Interviewer: The target is Selenoprotein W from Euplotes crassus: MDSTTKGHIVVNYCGGCGYLPKARYVQEAVENRFPGDFSFDLKADVGKTGRLEVTVFVGDDTEGKLVHSKDKGQGFVKDSNVDSVLDSIAALLE

The starting binder is: MNERFIREGMREYVDYVKEYKKAGAEEYSEELVYNFFYGYAEFWADQNGEDAEELKREFREYFENNRDLFRYLWLMQ

Predicted structure:
């Protein structure tokens, strides 16, 4: 089922804060909008980094595009901003 | 009481702890437990059409009556 994907998404999240469910929210939202298009890696930071960062790698791109950053003041991904994140991802696939 | 939410949340917590400890984490934190289950309550509520604030309240009651269990499950992974 995942043998041919359009890209890969890494979510770096604060492991010491317990933010996995917030990272899973992102994954579910992307999978609903882009079914089957991405593989995911939800990576826990060791300690209390406080971060939630979403990076998209299209095709074989190794440098990725940061589409959401709590570190840059964008907060958690939630109902009020998730469509903006999904639109940013859609733009990368054009 | 939403027994399915609590039961599945505990399974998710154990899996989370197991994976996080592989990354070298060594300290139990009640703050981590609260954040995890509050986020999970929001995720569950969205997926199941339920009230996230009620799920958080149910979690708090369960946690406060079972603190030693959460610490034990952390240590055993």
């Amino acid at each position: 089922m995942d043998s041919t994907t359009k890209g890969h998404i890494v979510v770096n999240y604060c492991g010491g804060c317990g933010y996995l469910p917030k990272a899973r929210y992102v994954q579910e939202a992307v999978e609903n909008r882009f079914p089957g298009d991405f593989s995911f890696d939800l990576k826990a930071d060791v300690g209390k980094t406080g971060r939630l960062e979403v990076t998209v790698f299209v095709g074989d791109d190794t440098e990725g595009k940061l589409v959401h950053s709590k570190d840059k003041g964008q907060g958690f991904v939630k109902d009020s901003n998730v469509d903006s994140v999904l639109d940013s991802i859609a733009a990368l696939l054009e | 009481m939403n027994e399915r939410f609590i039961r599945e949340g505990m399974r998710e917590y154990v899996d989370y702890v197991k994976e996080y400890k592989k990354a070298g984490a060594e300290e139990y934190s009640e703050e981590l437990v609260y954040n995890f289950f509050y986020g999970y309550a929001e995720f569950w509520a969205d997926q199941n059409g339920e009230d996230a604030e009620e799920l958080k309240r149910e979690f708090r009651e369960y946690f406060e009556n079972n603190r030693d269990l959460f610490r034990y499950l952390w240590l055993m992974q």

Designer: All structures here come from a model, and the effects on binding are predicted from them, not measured.

Interviewer: With the starting binder as the reference, what does G39A do?

Designer: It is predicted to bind more tightly and becomes the reference. In the binder's second helix, Gly39 only grazes the target's Pro21 and Lys22, while alanine also brushes Gly18 and Tyr19. Its methyl may fill a little space and steady the helix. Elsewhere, binder Asp15 gains a salt bridge with target Arg24.

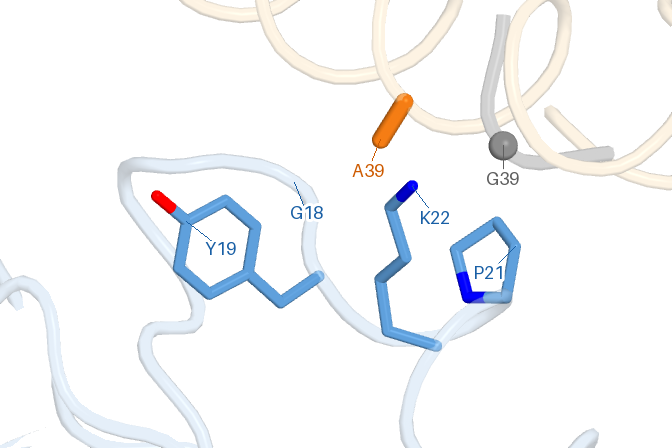
G39A, with the old residue gray, the new one orange, and target Gly18, Tyr19, Pro21 and Lys22 blue. Here and below, any dashes link polar atoms that lie close in one sampled model; only those that persist from model to model count as bonds in the text.

Interviewer: And D15E, in the first helix?

Designer: That design is predicted to bind more weakly, so Asp15 stays. Glutamate loses the salt bridge and merely skims target Leu20 and Arg24. The charge is unchanged, which suggests that side-chain length matters here.

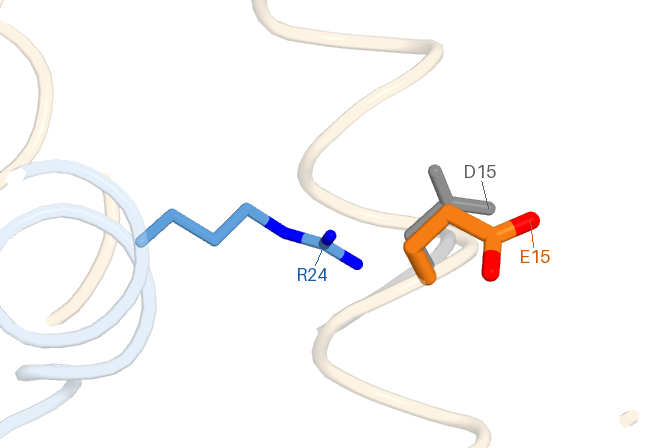
D15E beside target Arg24.

Interviewer: What about Y20T, further along that helix?

Designer: It is predicted to bind far more weakly. Binder Tyr20 lies against target Gly15, Gly16 and Val46 and hydrogen-bonds to the backbone of Gly16 and Gly47. Threonine is probably too short to do this, although the design cannot be placed reliably on the target.

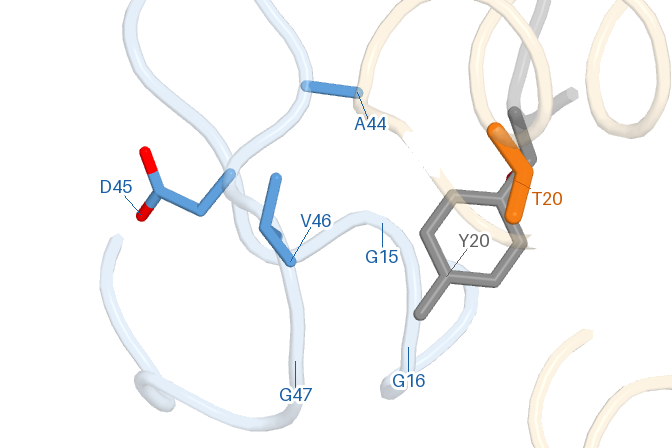
Y20T with target Gly15, Gly16, Val46 and Gly47.

Interviewer: How does F36L/E42I fare in the second helix?

Designer: This pair is also expected to bind far more weakly. In the reference, Phe36 rests on target Pro21 and Glu42 forms a salt bridge with target Lys22. The ring and the charge go together, and the new binding geometry is uncertain, so neither can be blamed alone.

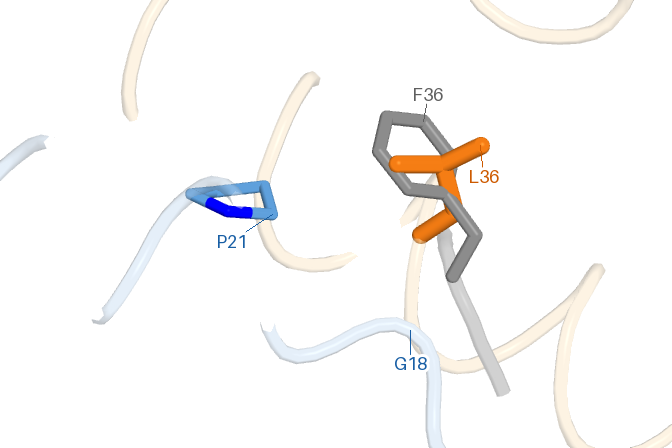
F36L near target Gly18 and Pro21.

Interviewer: What happens with Y16H/Q47R?

Designer: The design is predicted to bind more tightly, and both substitutions carry forward. In the first helix, His16 gives up tyrosine's hydrogen bond to the target's Gly15 backbone and only brushes Gly18 and Leu20. In the second, Arg47 settles against target Tyr25, which glutamine hardly reached. Arginine suits aromatic surfaces, but its share of the gain is not isolated.

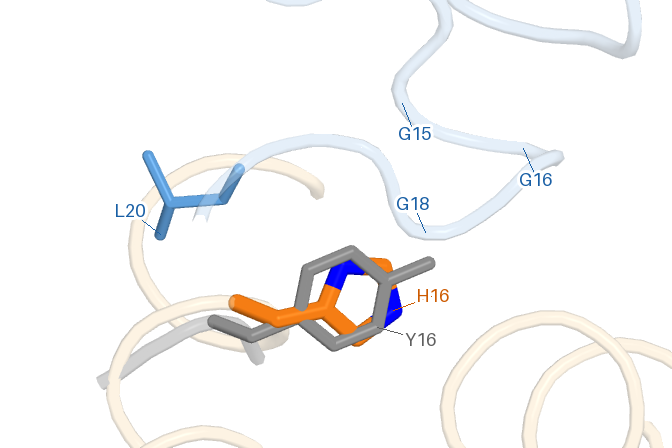
Y16H with target Gly15, Gly16, Gly18 and Leu20.

Interviewer: And G24Y/N35L?

Designer: It should bind far more weakly, according to the prediction, which gives no dependable arrangement. The binder's loop residue Gly24 sits near target Val46, while its second-helix Asn35 touches target Cys17 and hydrogen-bonds to the Gly16 backbone. Leucine's side chain cannot make that bond, and tyrosine might crowd the loop.

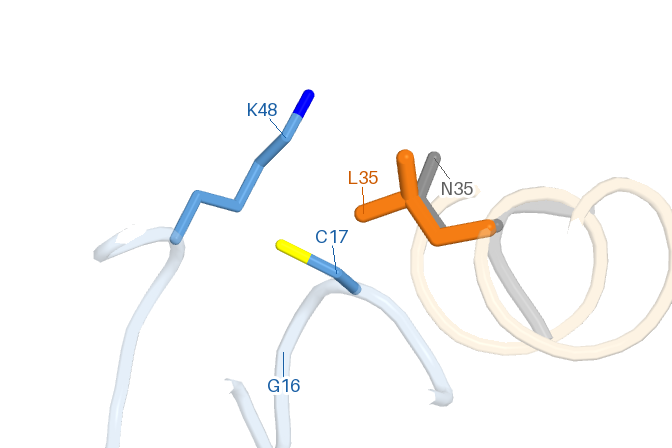
N35L laid onto the earlier design's pose, with target Gly16, Cys17 and Lys48.

Interviewer: What does D46E do in the second helix?

Designer: It is predicted to bind much more weakly. Asp46 lightly touches target Lys78 and Asp79, whereas glutamate presses against both and bonds to the Asp79 backbone, bringing negative charges close. Repulsion may outweigh the added contact, but that is an inference.

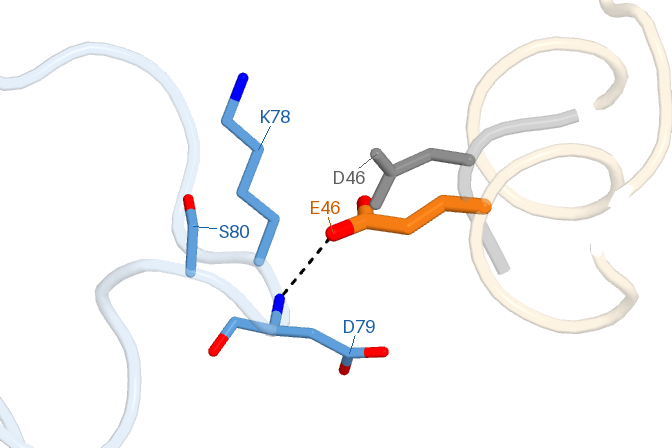
D46E beside target Lys78, Asp79 and Ser80.

Interviewer: How about F43E/R47Q?

Designer: Predicted binding is about the same, so the reference stands. Second-helix Phe43 covers target Pro21, Lys22 and Tyr25. Glutamate loses Tyr25 but adds a salt bridge to Lys22, while binder Gln47 only skims Tyr25. New charge pairing may offset the lost packing.

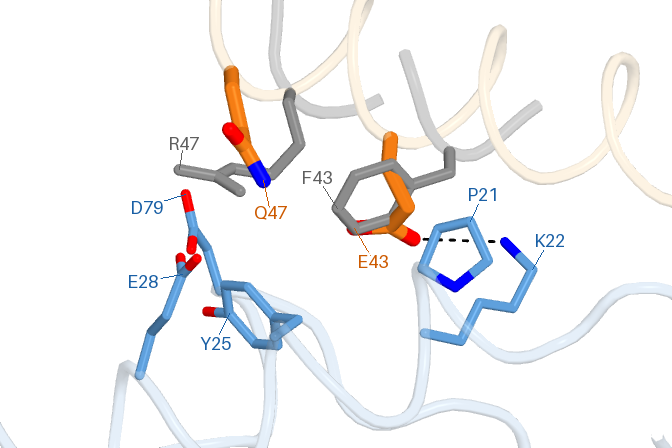
F43E/R47Q with target Pro21, Lys22, Tyr25 and Glu28.

Interviewer: What comes of E12M/A25G?

Designer: This design is predicted to bind more tightly and becomes the reference. First-helix Met12 trades glutamate's salt bridge with target Arg24 for packing against Leu20, Pro21 and Arg24, a plausible fit for a flexible nonpolar chain. In the binder's loop, Gly25 grazes target Val46 just as alanine did. Either substitution could contribute.

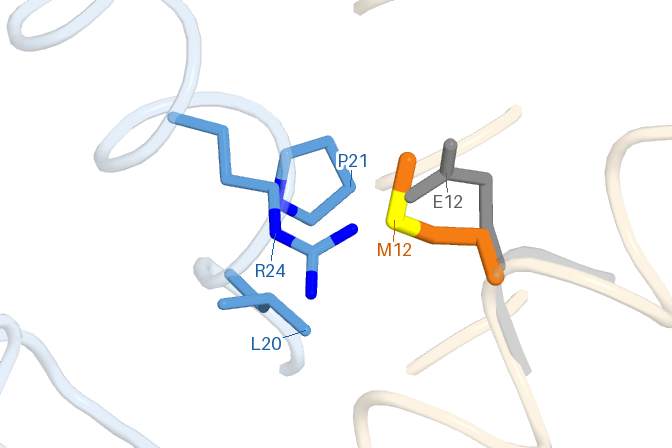
E12M with target Leu20, Pro21 and Arg24.

Interviewer: And Y20Q?

Designer: The model has it binding far more weakly. Glutamine keeps contact with target Gly15 but loses Gly16, Val46 and the hydrogen bond to the Gly47 backbone. A polar tip apparently cannot replace tyrosine's long, rigid ring and hydroxyl.

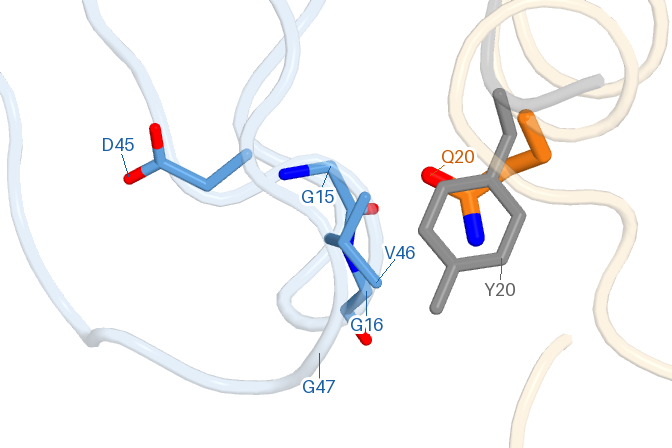
Y20Q with target Gly15, Gly16, Val46 and Gly47.

Interviewer: What does H16T give?

Designer: A design expected to bind far more weakly. Threonine sits against target Gly18 and Leu20, where histidine made only light contact with Gly15 and Leu20, so local packing does not explain it. The cost may lie elsewhere: binder Met12 loses target Leu20, and binder Asn35 loses its bond to target Gly16.

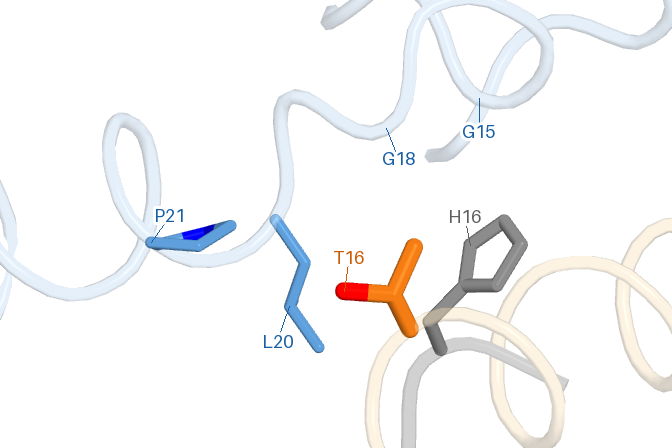
H16T among target Gly15, Gly18, Leu20 and Pro21.

Interviewer: How does N35W/A39M compare?

Designer: It is predicted to bind more weakly. Trp35 lies against target Cys17 and Lys48 but lacks asparagine's bond to the Gly16 backbone. Met39 extends alanine's contact with target Gly18 to Tyr19 and Lys22. The lost bond or the added bulk could be responsible.

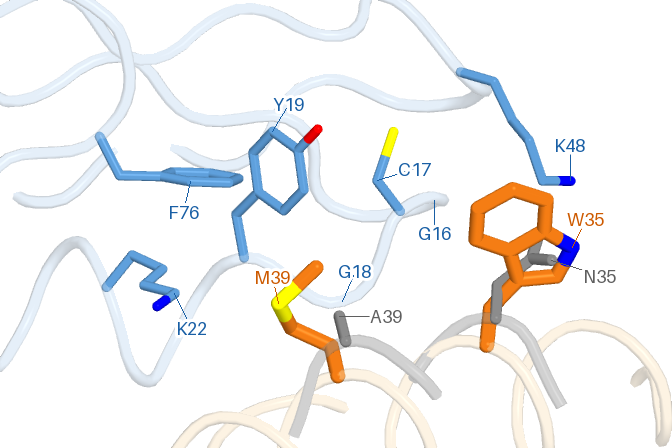
N35W/A39M with target Gly16, Cys17, Gly18, Tyr19, Lys22 and Lys48.

Interviewer: And M12Y/H16T?

Designer: Computed binding hardly changes, and neither is kept. Tyr12 holds target Pro21 but drops methionine's contacts with Leu20 and Arg24, while Thr16 sits closer against target Leu20 than histidine did. Since H16T alone is so costly, Tyr12 seems to compensate, though the contacts do not show how.

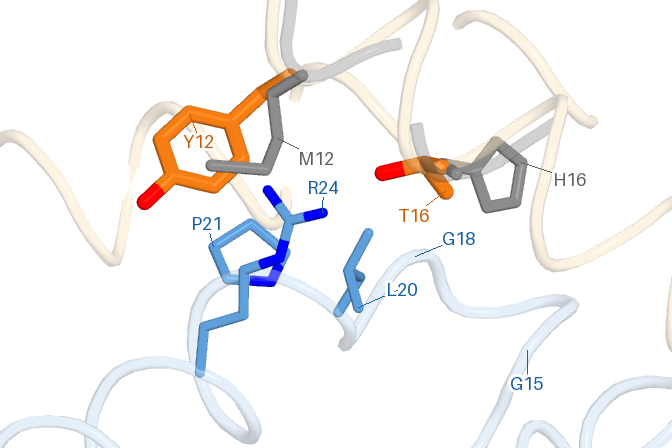
M12Y/H16T with target Leu20, Pro21 and Arg24.

Interviewer: What about H16M/N35D?

Designer: That pair is modelled to bind more weakly. Met16 firms up histidine's light touch on target Leu20, but Asp35 loses the bond to target Gly16 and most of the Cys17 contact. Unlike asparagine, charged aspartate has no side-chain hydrogen to donate, which may matter, though the two effects are not separated.

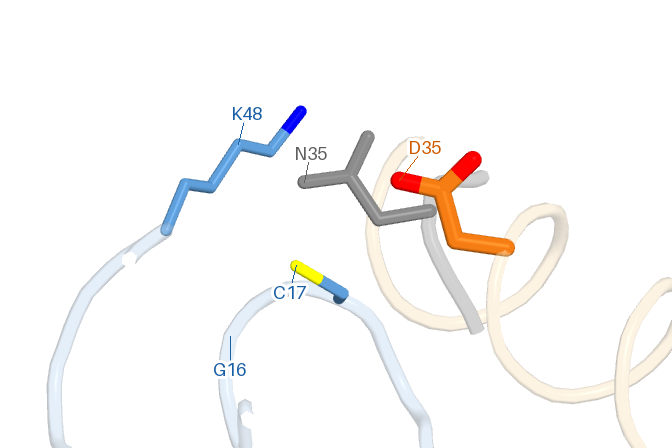
N35D near target Gly16, Cys17 and Lys48.

Interviewer: What is the effect of F43V?

Designer: It is predicted to bind more tightly, making it the reference. Valine touches the same target residues as phenylalanine: Pro21, Lys22 and Tyr25. The smaller group may let the helix seat better, as binder Glu31 and Glu42 regain salt bridges with target Lys48 and Lys22, respectively.

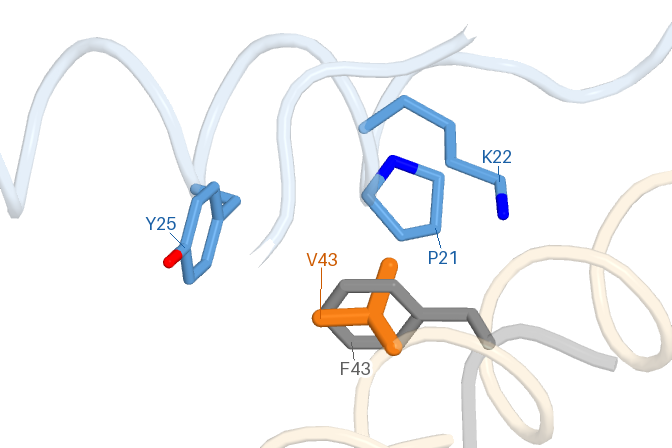
F43V with target Pro21, Lys22 and Tyr25.

Interviewer: And Y40R, in the same helix?

Designer: Predicted binding is essentially unchanged, so Tyr40 stays. Both side chains lean on target Pro21, suggesting that arginine's hydrocarbon stem can stand in for the ring.

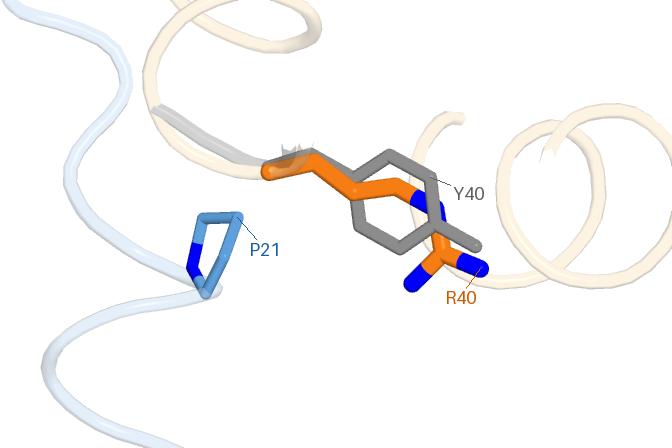
Y40R beside target Pro21.

Interviewer: How does Y20M/A39V do?

Designer: It is expected to bind more weakly. Met20 keeps only target Gly15, losing tyrosine's hold on Gly16, Val46 and Gly47. Val39 broadens alanine's contact with target Pro21 to Gly18, Tyr19 and Lys22. The other Tyr20 replacements make the missing tyrosine the likelier cause, but valine's own effect is unknown.

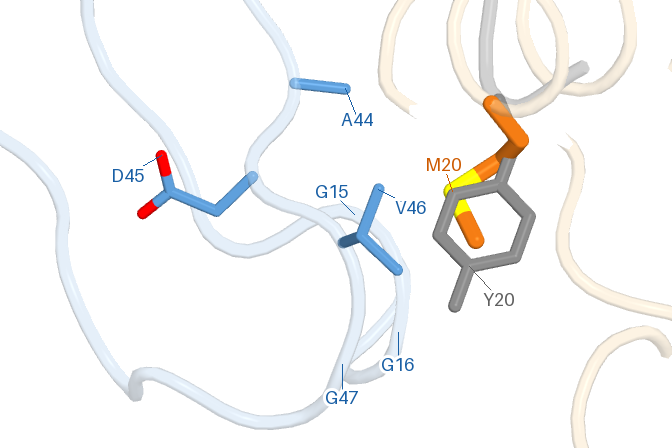
Y20M with target Gly15, Gly16, Val46 and Gly47.

Interviewer: What about L32A?

Designer: It is predicted to bind about as tightly, and the reference stays. Leu32, early in the second helix, rests on target Gly16, while alanine makes no lasting contact. That packing appears dispensable.

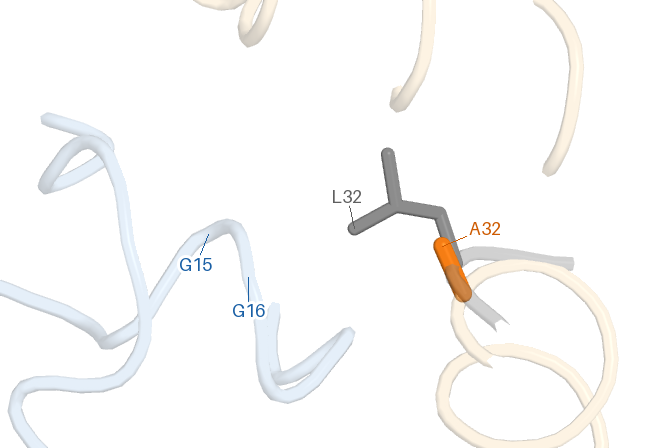
L32A near target Gly15 and Gly16.

Interviewer: And E19A?

Designer: Again, predicted binding is about the same, and the substitution is not kept. First-helix Glu19 only grazes target Tyr13, Leu42 and Ala44, and alanine still brushes Tyr13 and Ala44, so there seems little to lose.

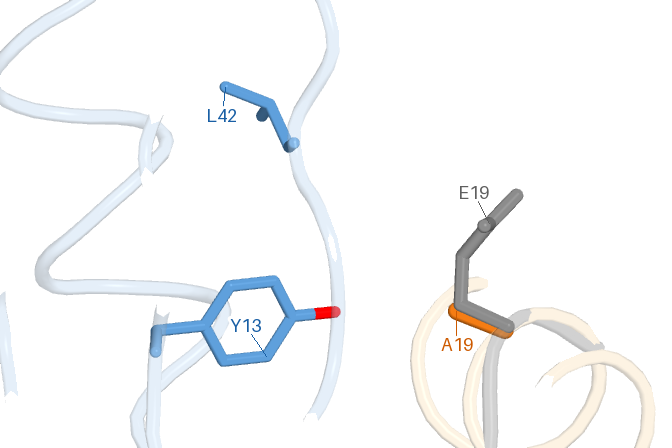
E19A near target Tyr13 and Leu42.

Interviewer: Which design is best overall?

Designer: The one carrying E12M/Y16H/A25G/G39A/F43V/Q47R, which is predicted to bind far more tightly than the start, with a confidently modelled interface.

Its sequence is: MNERFIREGMRMYVDHVKEYKKAGGEEYSEELVYNFFYAYAEVWADRNGEDAEELKREFREYFENNRDLFRYLWLMQ

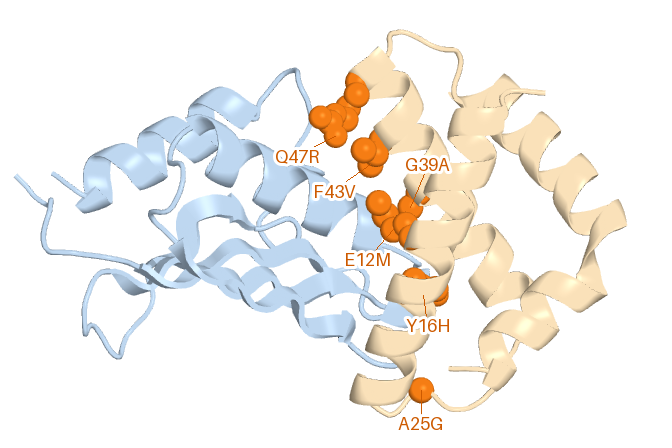
The final complex, with the target pale blue, the binder pale orange and side chains that differ from the start as orange spheres.

Interviewer: What does this target want from a binder?

Designer: The predictions favor side chains that meet its exposed backbone. Binder Tyr20 spans target Gly15, Gly16 and Val46 and bonds to Gly47. Binder Asn35 bonds to target Gly16, although it is only replaced in paired substitutions.

Around target Pro21, they favor nonpolar packing from binder Met12, Phe36, a small Ala39 and a compact Val43, with tyrosine or arginine at 40. Binder His16 meets target Leu20. Complementary charges surround this patch: binder Asp15, Glu31, Glu42 and Arg47 pair with target Arg24, Lys48, Lys22 and Glu28, respectively, and Arg47 also lies against target Tyr25.

On the binder, the predictions argue against replacing Tyr20, lengthening Asp15 or Asp46 to glutamate, introducing Thr16 alone, and probably giving up Asn35. Positions 19 and 32 each tolerate alanine, and extra contact does not by itself bring tighter predicted binding.